A Minibinder for a Clostridial PemK/MazF Toxin

A phenylalanine projects from a helix of the target, close to a short strand with an edge free for backbone pairing and to another helix rich in acidic side chains. This site belongs to a type II toxin-antitoxin system PemK/MazF family toxin from Clostridium estertheticum, and the binder is a 63-residue miniprotein. All structures and binding outcomes here come from prediction, and none has been measured.

Target sequence: MNNNLIRRSDIWIANLKKSDENILSGKHPCIILSNWKACNKSNTIQILPITSKDKLNIPAHVEIGKEHGLDFDSTVLCEQIRTINKDALINKIGYCDQDKMEDIQDALNQQLGYTSKLNVDVFKEIQEKINEIEELNRYLKKRYNIRTLRERDGMIKCLNKFCLNNGIRLNLAKYTEERLDENVG

Starting binder: MVEADLGPRRNPANRWRVTITAAQLARIASSKGPSKTLDLDATRANGRRRRKRVTFLKSEELR

Folding the sequences together gives this model.
């Protein structure tokens, strides 16, 4: 089958070549991983096999249901990335939606050693600044003071910029609205 | 308690938000080694939930 409409996220039946005893082989559904360019310009593609057999609940295994075109609720084996010739593809049976593809990408990232990284010192500094803002809010709760309010607002603005520069999002509105509302009565 | 967005800045609706508590930060800071990896509960803007593995780098770790 020489179909130019092979796309990442599609589910195809493929004839997977026999290899070692512990590697999935024979006719199995698989999901296409290759991007558009690779799918259109290469004779080979990367895929993940899918099995309906019971599998251990490990991070590399992603559940995938019949709603995607499979006969049975099944598991994507993200640890068994394969390169196959396009000629091994038999027929398309369905596709994964964006949410499922994100699940698969997360499993691949874990399997391949890619993790999100966060610097602890950034979070320590954020917490220290929040503590200072809360102290100023406690003072404002006891006695309104325009200088203290301006100092608090300046700290909030600076903290927000620091967070954005470090890829962090804070809900800072609660430090201005909640504290002042309590003081109005 | 602090929230962080995981993933690239492009397509903000597809980023995952995690919550990090002061207790978690204290536990990480007191742990041995240059980093600590935790599984955190994460949410997306559409309400979808997932556990995400996050590596926290300590100040002496520059990579």
């Amino acid at each position: 089958m020489n179909n130019n409409l092979i796309r990442r996220s599609d589910i195809w039946i493929a004839n997977l070549k026999k290899s070692d005893e512990n590697i999935l082989s024979g006719k199995h559904p698989c999901i296409i991983l290759s991007n558009w360019k690779a799918c259109n310009k290469s004779n080979t593609i990367q895929i993940l096999p899918i099995t309906s057999k019971d599998k251990l609940n490990i991070p590399a295994h992603v559940e995938i249901g019949k709603e995607h075109g499979l006969d049975f609720d099944s598991t994507v084996l993200c640890e068994q990335i394969r390169t196959i010739n396009k000629d091994a593809l038999i027929n398309k049976i369905g596709y994964c939606d964006q949410d499922k593809m994100e699940d698969i990408q997360d499993a691949l990232n874990q399997q391949l050693g890619y993790t999100s990284k966060l610097n602890v010192d950034v979070f320590k500094e954020i917490q220290e600044k929040i503590n200072e803002i809360e102290e100023l809010n406690r003072y404002l709760k006891k006695r309104y003071n325009i200088r203290t309010l301006r100092e608090r607002d300046g700290m909030i603005k600076c903290l927000n910029k620091f967070c954005l520069n470090n890829g962090i999002r804070l809900n800072l509105a609660k430090y201005t609205e909640e504290r002042l509302d309590e003081n109005v009565g | 308690m602090v929230e962080a967005d995981l993933g690239p800045r492009r397509n903000p609706a597809n980023r995952w938000r995690v919550t990090i508590t002061a207790a978690q930060l204290a536990r990480i800071a007191s742990s041995k080694g240059p980093s600590k990896t935790l599984d955190l509960d994460a949410t997306r803007a559409n309400g979808r939930r997932r556990r995400k593995r996050v590596t926290f780098l300590k100040s002496e770790e520059l990579r």

At the start, the binder's fourth strand pairs with the target's backbone from Ser116 to Val120. Binder Val2, Ile20, Leu25 and Phe56 gather around the target's Phe123, while basic side chains meet its Asp99, Glu102, Asp103 and Asp106. Every swap is made in the binder, and each variant is compared with the reference, the best design up to that point.

The first variant combines N46K and S59Y, both in loops. Asn46 has no steady target contact, while Ser59 hydrogen-bonds to the target's Asp121. The pair is disfavored by the calculation. No reliable pose emerges; a bulky ring may fit poorly where serine served, but the swaps cannot be judged separately.

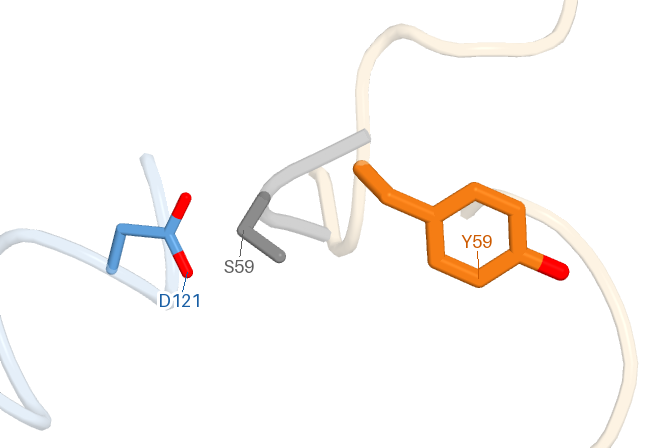
S59Y is shown near Asp121, with the old side chain gray, the new one orange and target residues blue. In every panel, a dashed line is a polar contact in that particular model; the text counts only contacts that most of the models share.

I28V shortens a residue in the binder's helix that only grazes the target's Val120. Predicted affinity rises, and this variant becomes the reference. Valine makes the same marginal contact, so the interface offers no clear explanation.

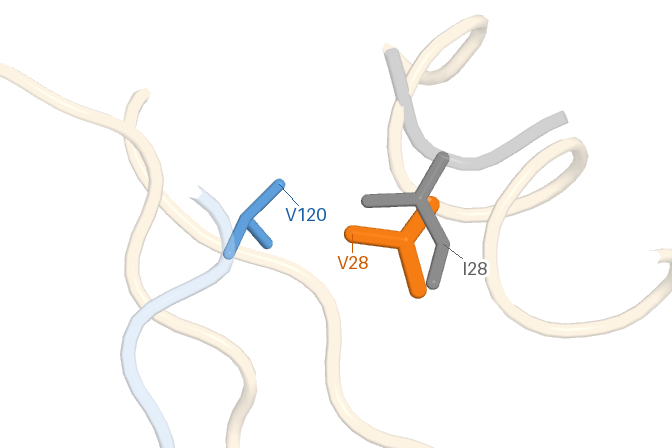
I28V is shown beside the target's Val120.

K58I replaces a loop lysine that also brushes the target's Val120. The variant is far inferior by the score. It has no dependable pose, and the loss of so faint a contact does not explain why.

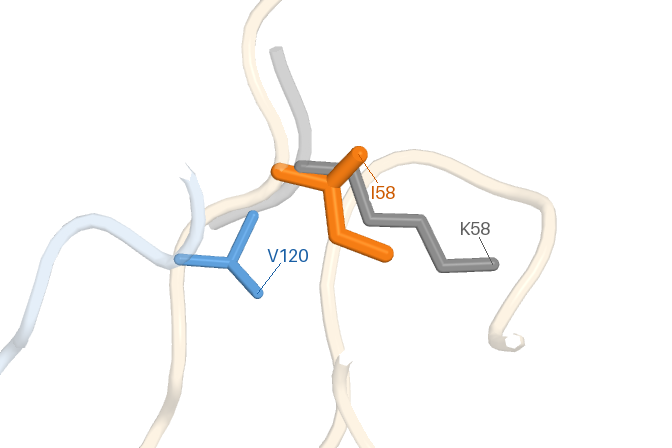
K58I is shown with the target's Val120.

F56L alters the fourth strand, where Phe56 lies against the target's Leu118, Val120 and Phe123. This design is predicted to bind much more weakly. The model cannot place it with confidence, which suggests that leucine, though hydrophobic, is a poor substitute for the broad, flat ring.

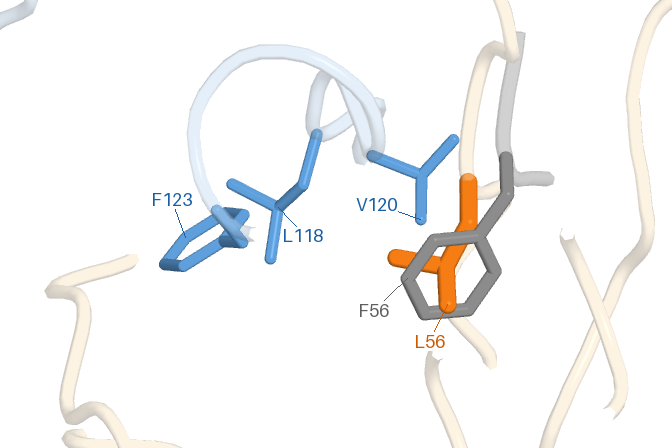
F56L is shown among the target's Leu118, Val120 and Phe123.

On the same strand, K52Y replaces a lysine that forms a salt bridge with the target's Asp106. The calculation favors the swap, and it is carried forward. Tyrosine hydrogen-bonds to Asp106 and packs against both it and the target's Gln110, probably adding buried surface while keeping a polar link. Binder Arg9 also gains salt bridges to the target's Glu102 and Asp103, although a few other contacts disappear.

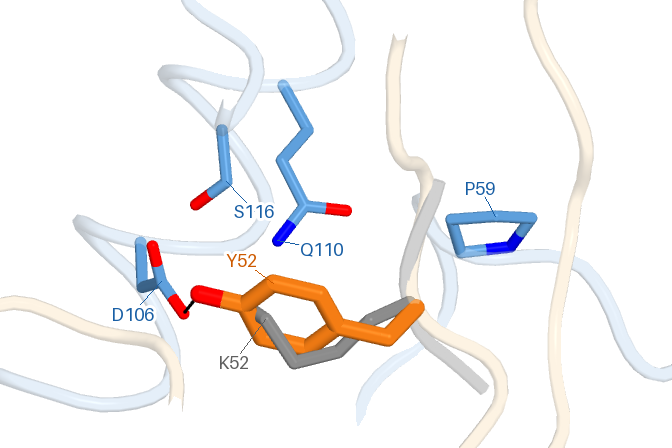
K52Y is shown with the target's Pro59, Asp106, Gln110 and Ser116.

F56Y adds a hydroxyl to the ring that contacts the target's Leu118, Val120 and Phe123. Predicted affinity falls. Tyrosine keeps Leu118 and Val120 but loses Phe123, perhaps because a polar tip is awkward in this nonpolar cluster.

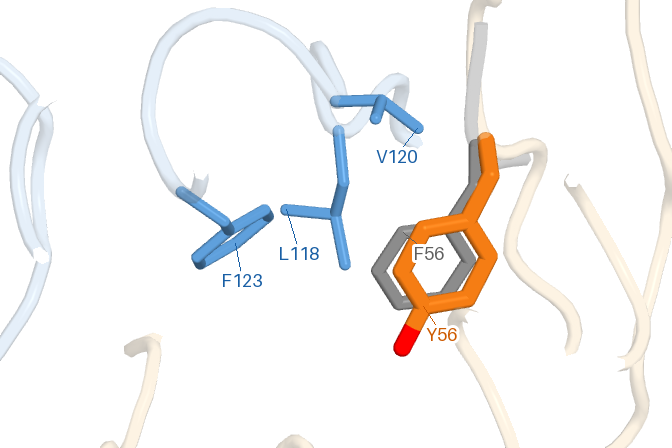
F56Y is shown with the target's Leu118, Val120 and Phe123.

E3L and R51I come together. Glu3, on the binder's first strand, pairs through its backbone with the target's Arg169; Arg51, on the fourth, rests on the target's loop of Asn57, Ile58 and Pro59. The variant is inferior by the score. Leu3 holds no steady contact and Ile51 scarcely reaches Pro59, so either loss could be responsible.

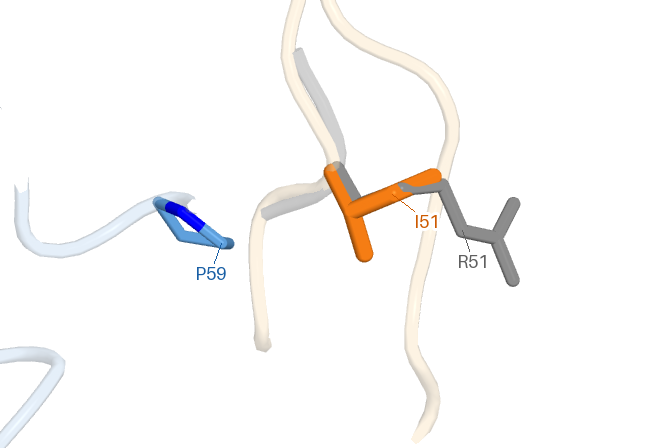
R51I is shown near the target's Pro59, with the old binder overlaid on the new pose.

The next variant pairs A29M with K58T. Ala29, in the binder's helix, has no lasting target contact, and Lys58 only skims the target's Val120. The design is predicted to bind more tightly and becomes the reference. Methionine reaches the target's Phe123, Lys124 and Gln127, threonine settles against Val120, and binder Ser59 gains a hydrogen bond to the target's Asn119. Either swap may help by extending the packing. Since threonine is accepted at 58, the earlier isoleucine result is unlikely to reflect a simple need for positive charge.

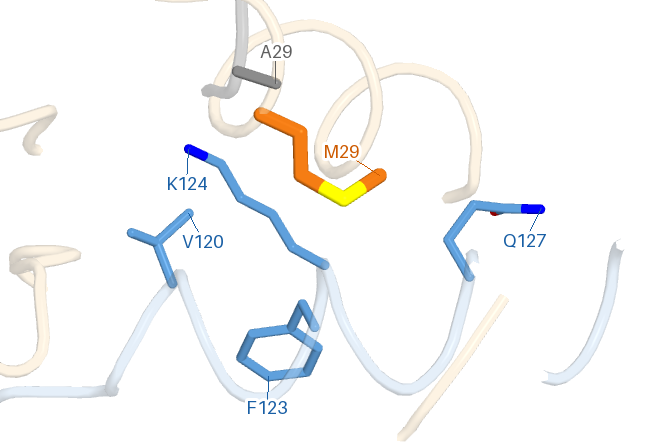
A29M is shown with the target's Val120, Phe123, Lys124 and Gln127, the old binder overlaid on the new pose.

R10H changes a loop arginine that now hydrogen-bonds to the target's Gln98 and forms salt bridges with its Asp99 and Glu102. The calculation disfavors it. Histidine makes no steady contact, and neighboring Arg9 loses its bridges to the target's Asp103 and Asp106. A shorter, mostly neutral side chain probably cannot hold this loop against the acidic helix.

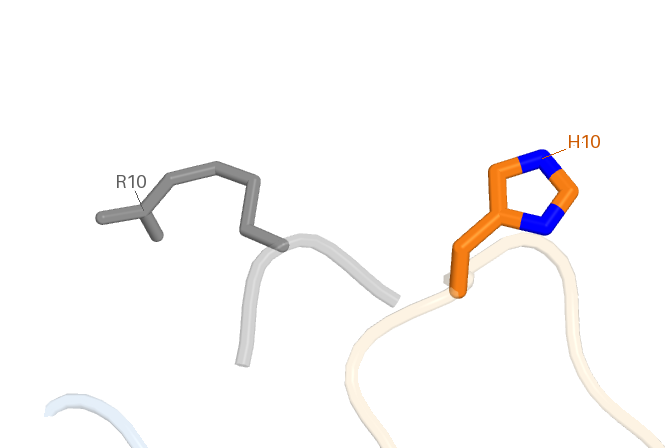
R10H is shown with the old binder overlaid on the new pose and no target residue near enough to draw.

T55N and F56W change adjacent strand positions. Thr55 hydrogen-bonds to the target's Thr115, pairs with its strand and packs on its Lys117; Phe56 touches the target's Leu118 and Phe123. Predicted affinity falls sharply. Asparagine keeps the hydrogen bonds but loses Lys117, tryptophan adds the target's Val120, and binder Asp39 and Arg51 lose contacts with the target loop around Ile58. The larger ring may shift the binder, or asparagine may support the strand less well.

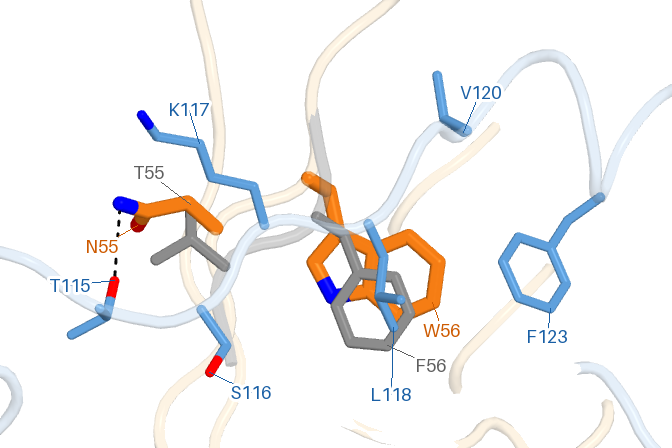
T55N and F56W are shown with the target's Thr115 to Leu118, Val120 and Phe123.

Y52K restores the original lysine in place of the tyrosine that contacts the target's Asp106 and Gln110. By the score, the result is inferior. The salt bridge to Asp106 returns, but the packing goes and binder Arg9 loses several contacts. This supports the inference that the ring offers more here than a charge.

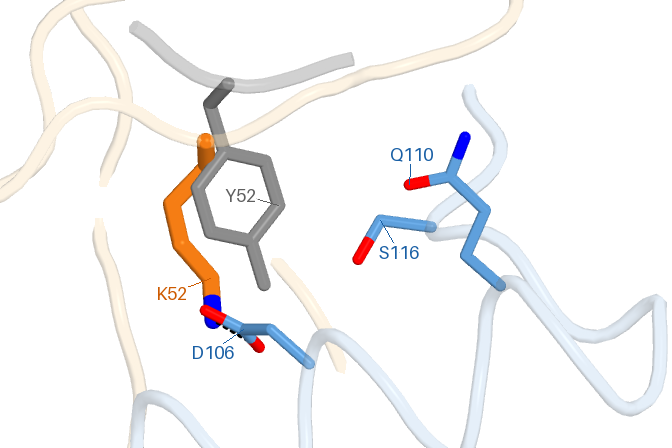
Y52K is shown with the target's Asp106, Gln110 and Ser116.

D5P is combined with V54A. Asp5, on the first strand, makes a backbone hydrogen bond to the target's Gly167 and a salt bridge with its Arg169; Val54 leans on the target's Leu118. Predicted affinity is essentially unchanged, and the reference stays. Proline packs on Gly167, alanine touches the target's Ser116 and Leu118, and binder Glu3 takes over the bridge to Arg169, which may offset the losses.

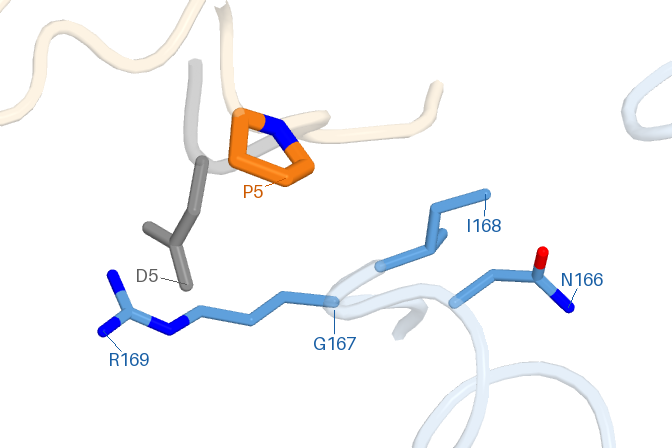
D5P is shown beside the target's Asn166, Gly167, Ile168 and Arg169.

M29G accompanies L62F. Met29 covers the target's Phe123, Lys124 and Gln127, while Leu62, in the binder's tail, lies on the target's Lys117 and Asn119. This variant is predicted to bind more weakly. Phe62 adds the target's Leu118, but Gly29 offers only a backbone hydrogen bond to Lys124. Lost packing and glycine's poor fit in helices are plausible causes, though neither swap is isolated.

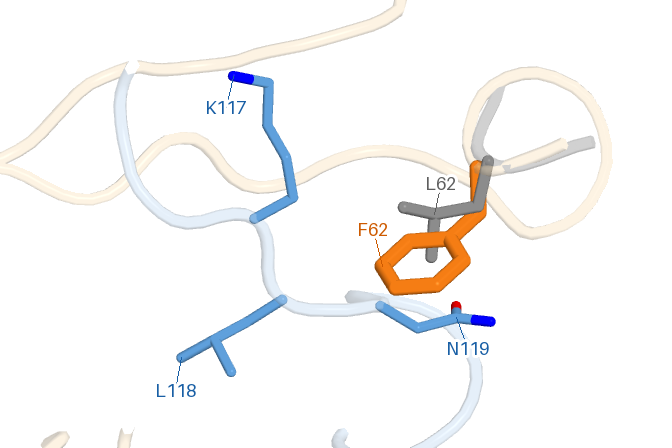
L62F is shown with the target's Lys117, Leu118 and Asn119.

F56H puts a smaller, polar ring where phenylalanine meets the target's Leu118 and Phe123. It is strongly disfavored by the calculation. Histidine touches only the target's Val120, and binder Met29 also loses Phe123. Together with the other swaps at 56, this suggests a need for both the shape and the nonpolar character of phenylalanine.

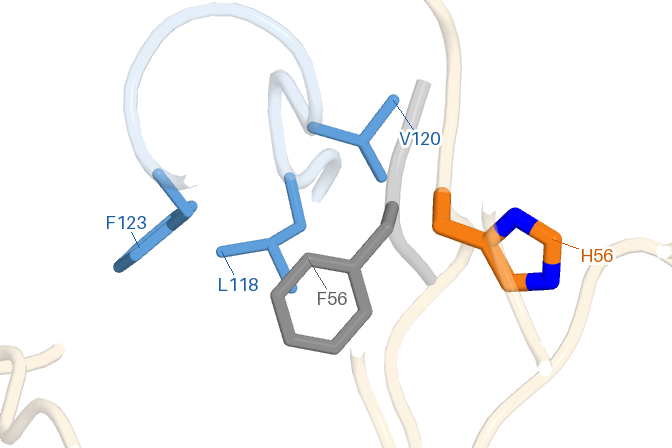
F56H is shown among the target's Leu118, Val120 and Phe123.

R48N replaces a fourth-strand arginine that forms a salt bridge with the target's Glu63. The variant is about level by the score and is not kept. Asparagine has no steady contact, so the bridge probably contributes little, though a new hydrogen bond from binder Tyr52 to the target's Ser116 may compensate.

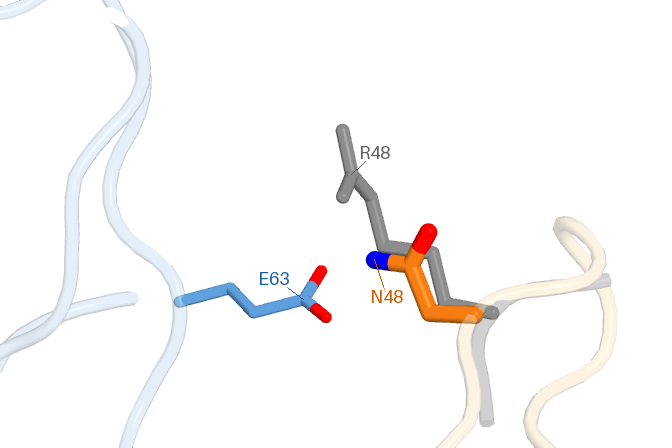
R48N is shown near the target's Glu63.

The best design overall carries I28V, A29M, K52Y and K58T. It is far superior to the start by the score, and its interface is modelled with confidence.

Final binder: MVEADLGPRRNPANRWRVTITAAQLARVMSSKGPSKTLDLDATRANGRRRRYRVTFLTSEELR

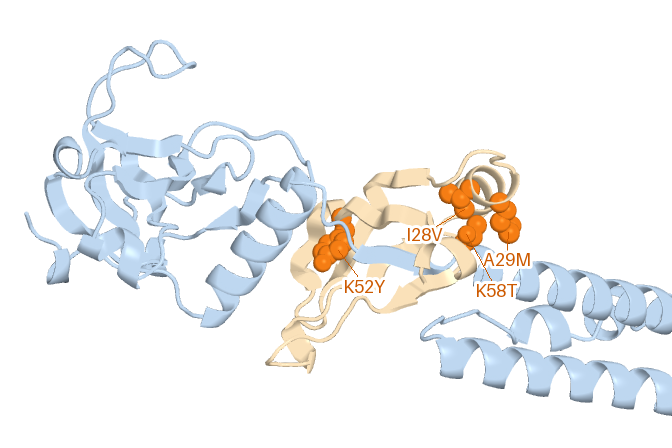
The final complex is shown with the target pale blue, the binder pale orange and side chains that differ from the start as orange spheres.

The predictions favor a binder whose residues 55 to 57 pair with the target's strand and present phenylalanine at 56 to the target's Leu118 and Phe123. Nonpolar binder residues at 2, 20 and 25 surround Phe123, with valine preferred to isoleucine at nearby 28. Methionine at 29 and threonine at 58, favored as a pair, extend this patch. Against the target's acidic helix, the predictions favor arginine at binder position 10 and tyrosine over lysine at 52.

They argue against leucine, tyrosine or histidine at 56, isoleucine at 58 and histidine at 10. Tryptophan at 56, tyrosine at 59, glycine at 29 and isoleucine at 51 also warrant caution, although each appears only alongside another swap. Binder positions 5, 48 and 54 look more tolerant.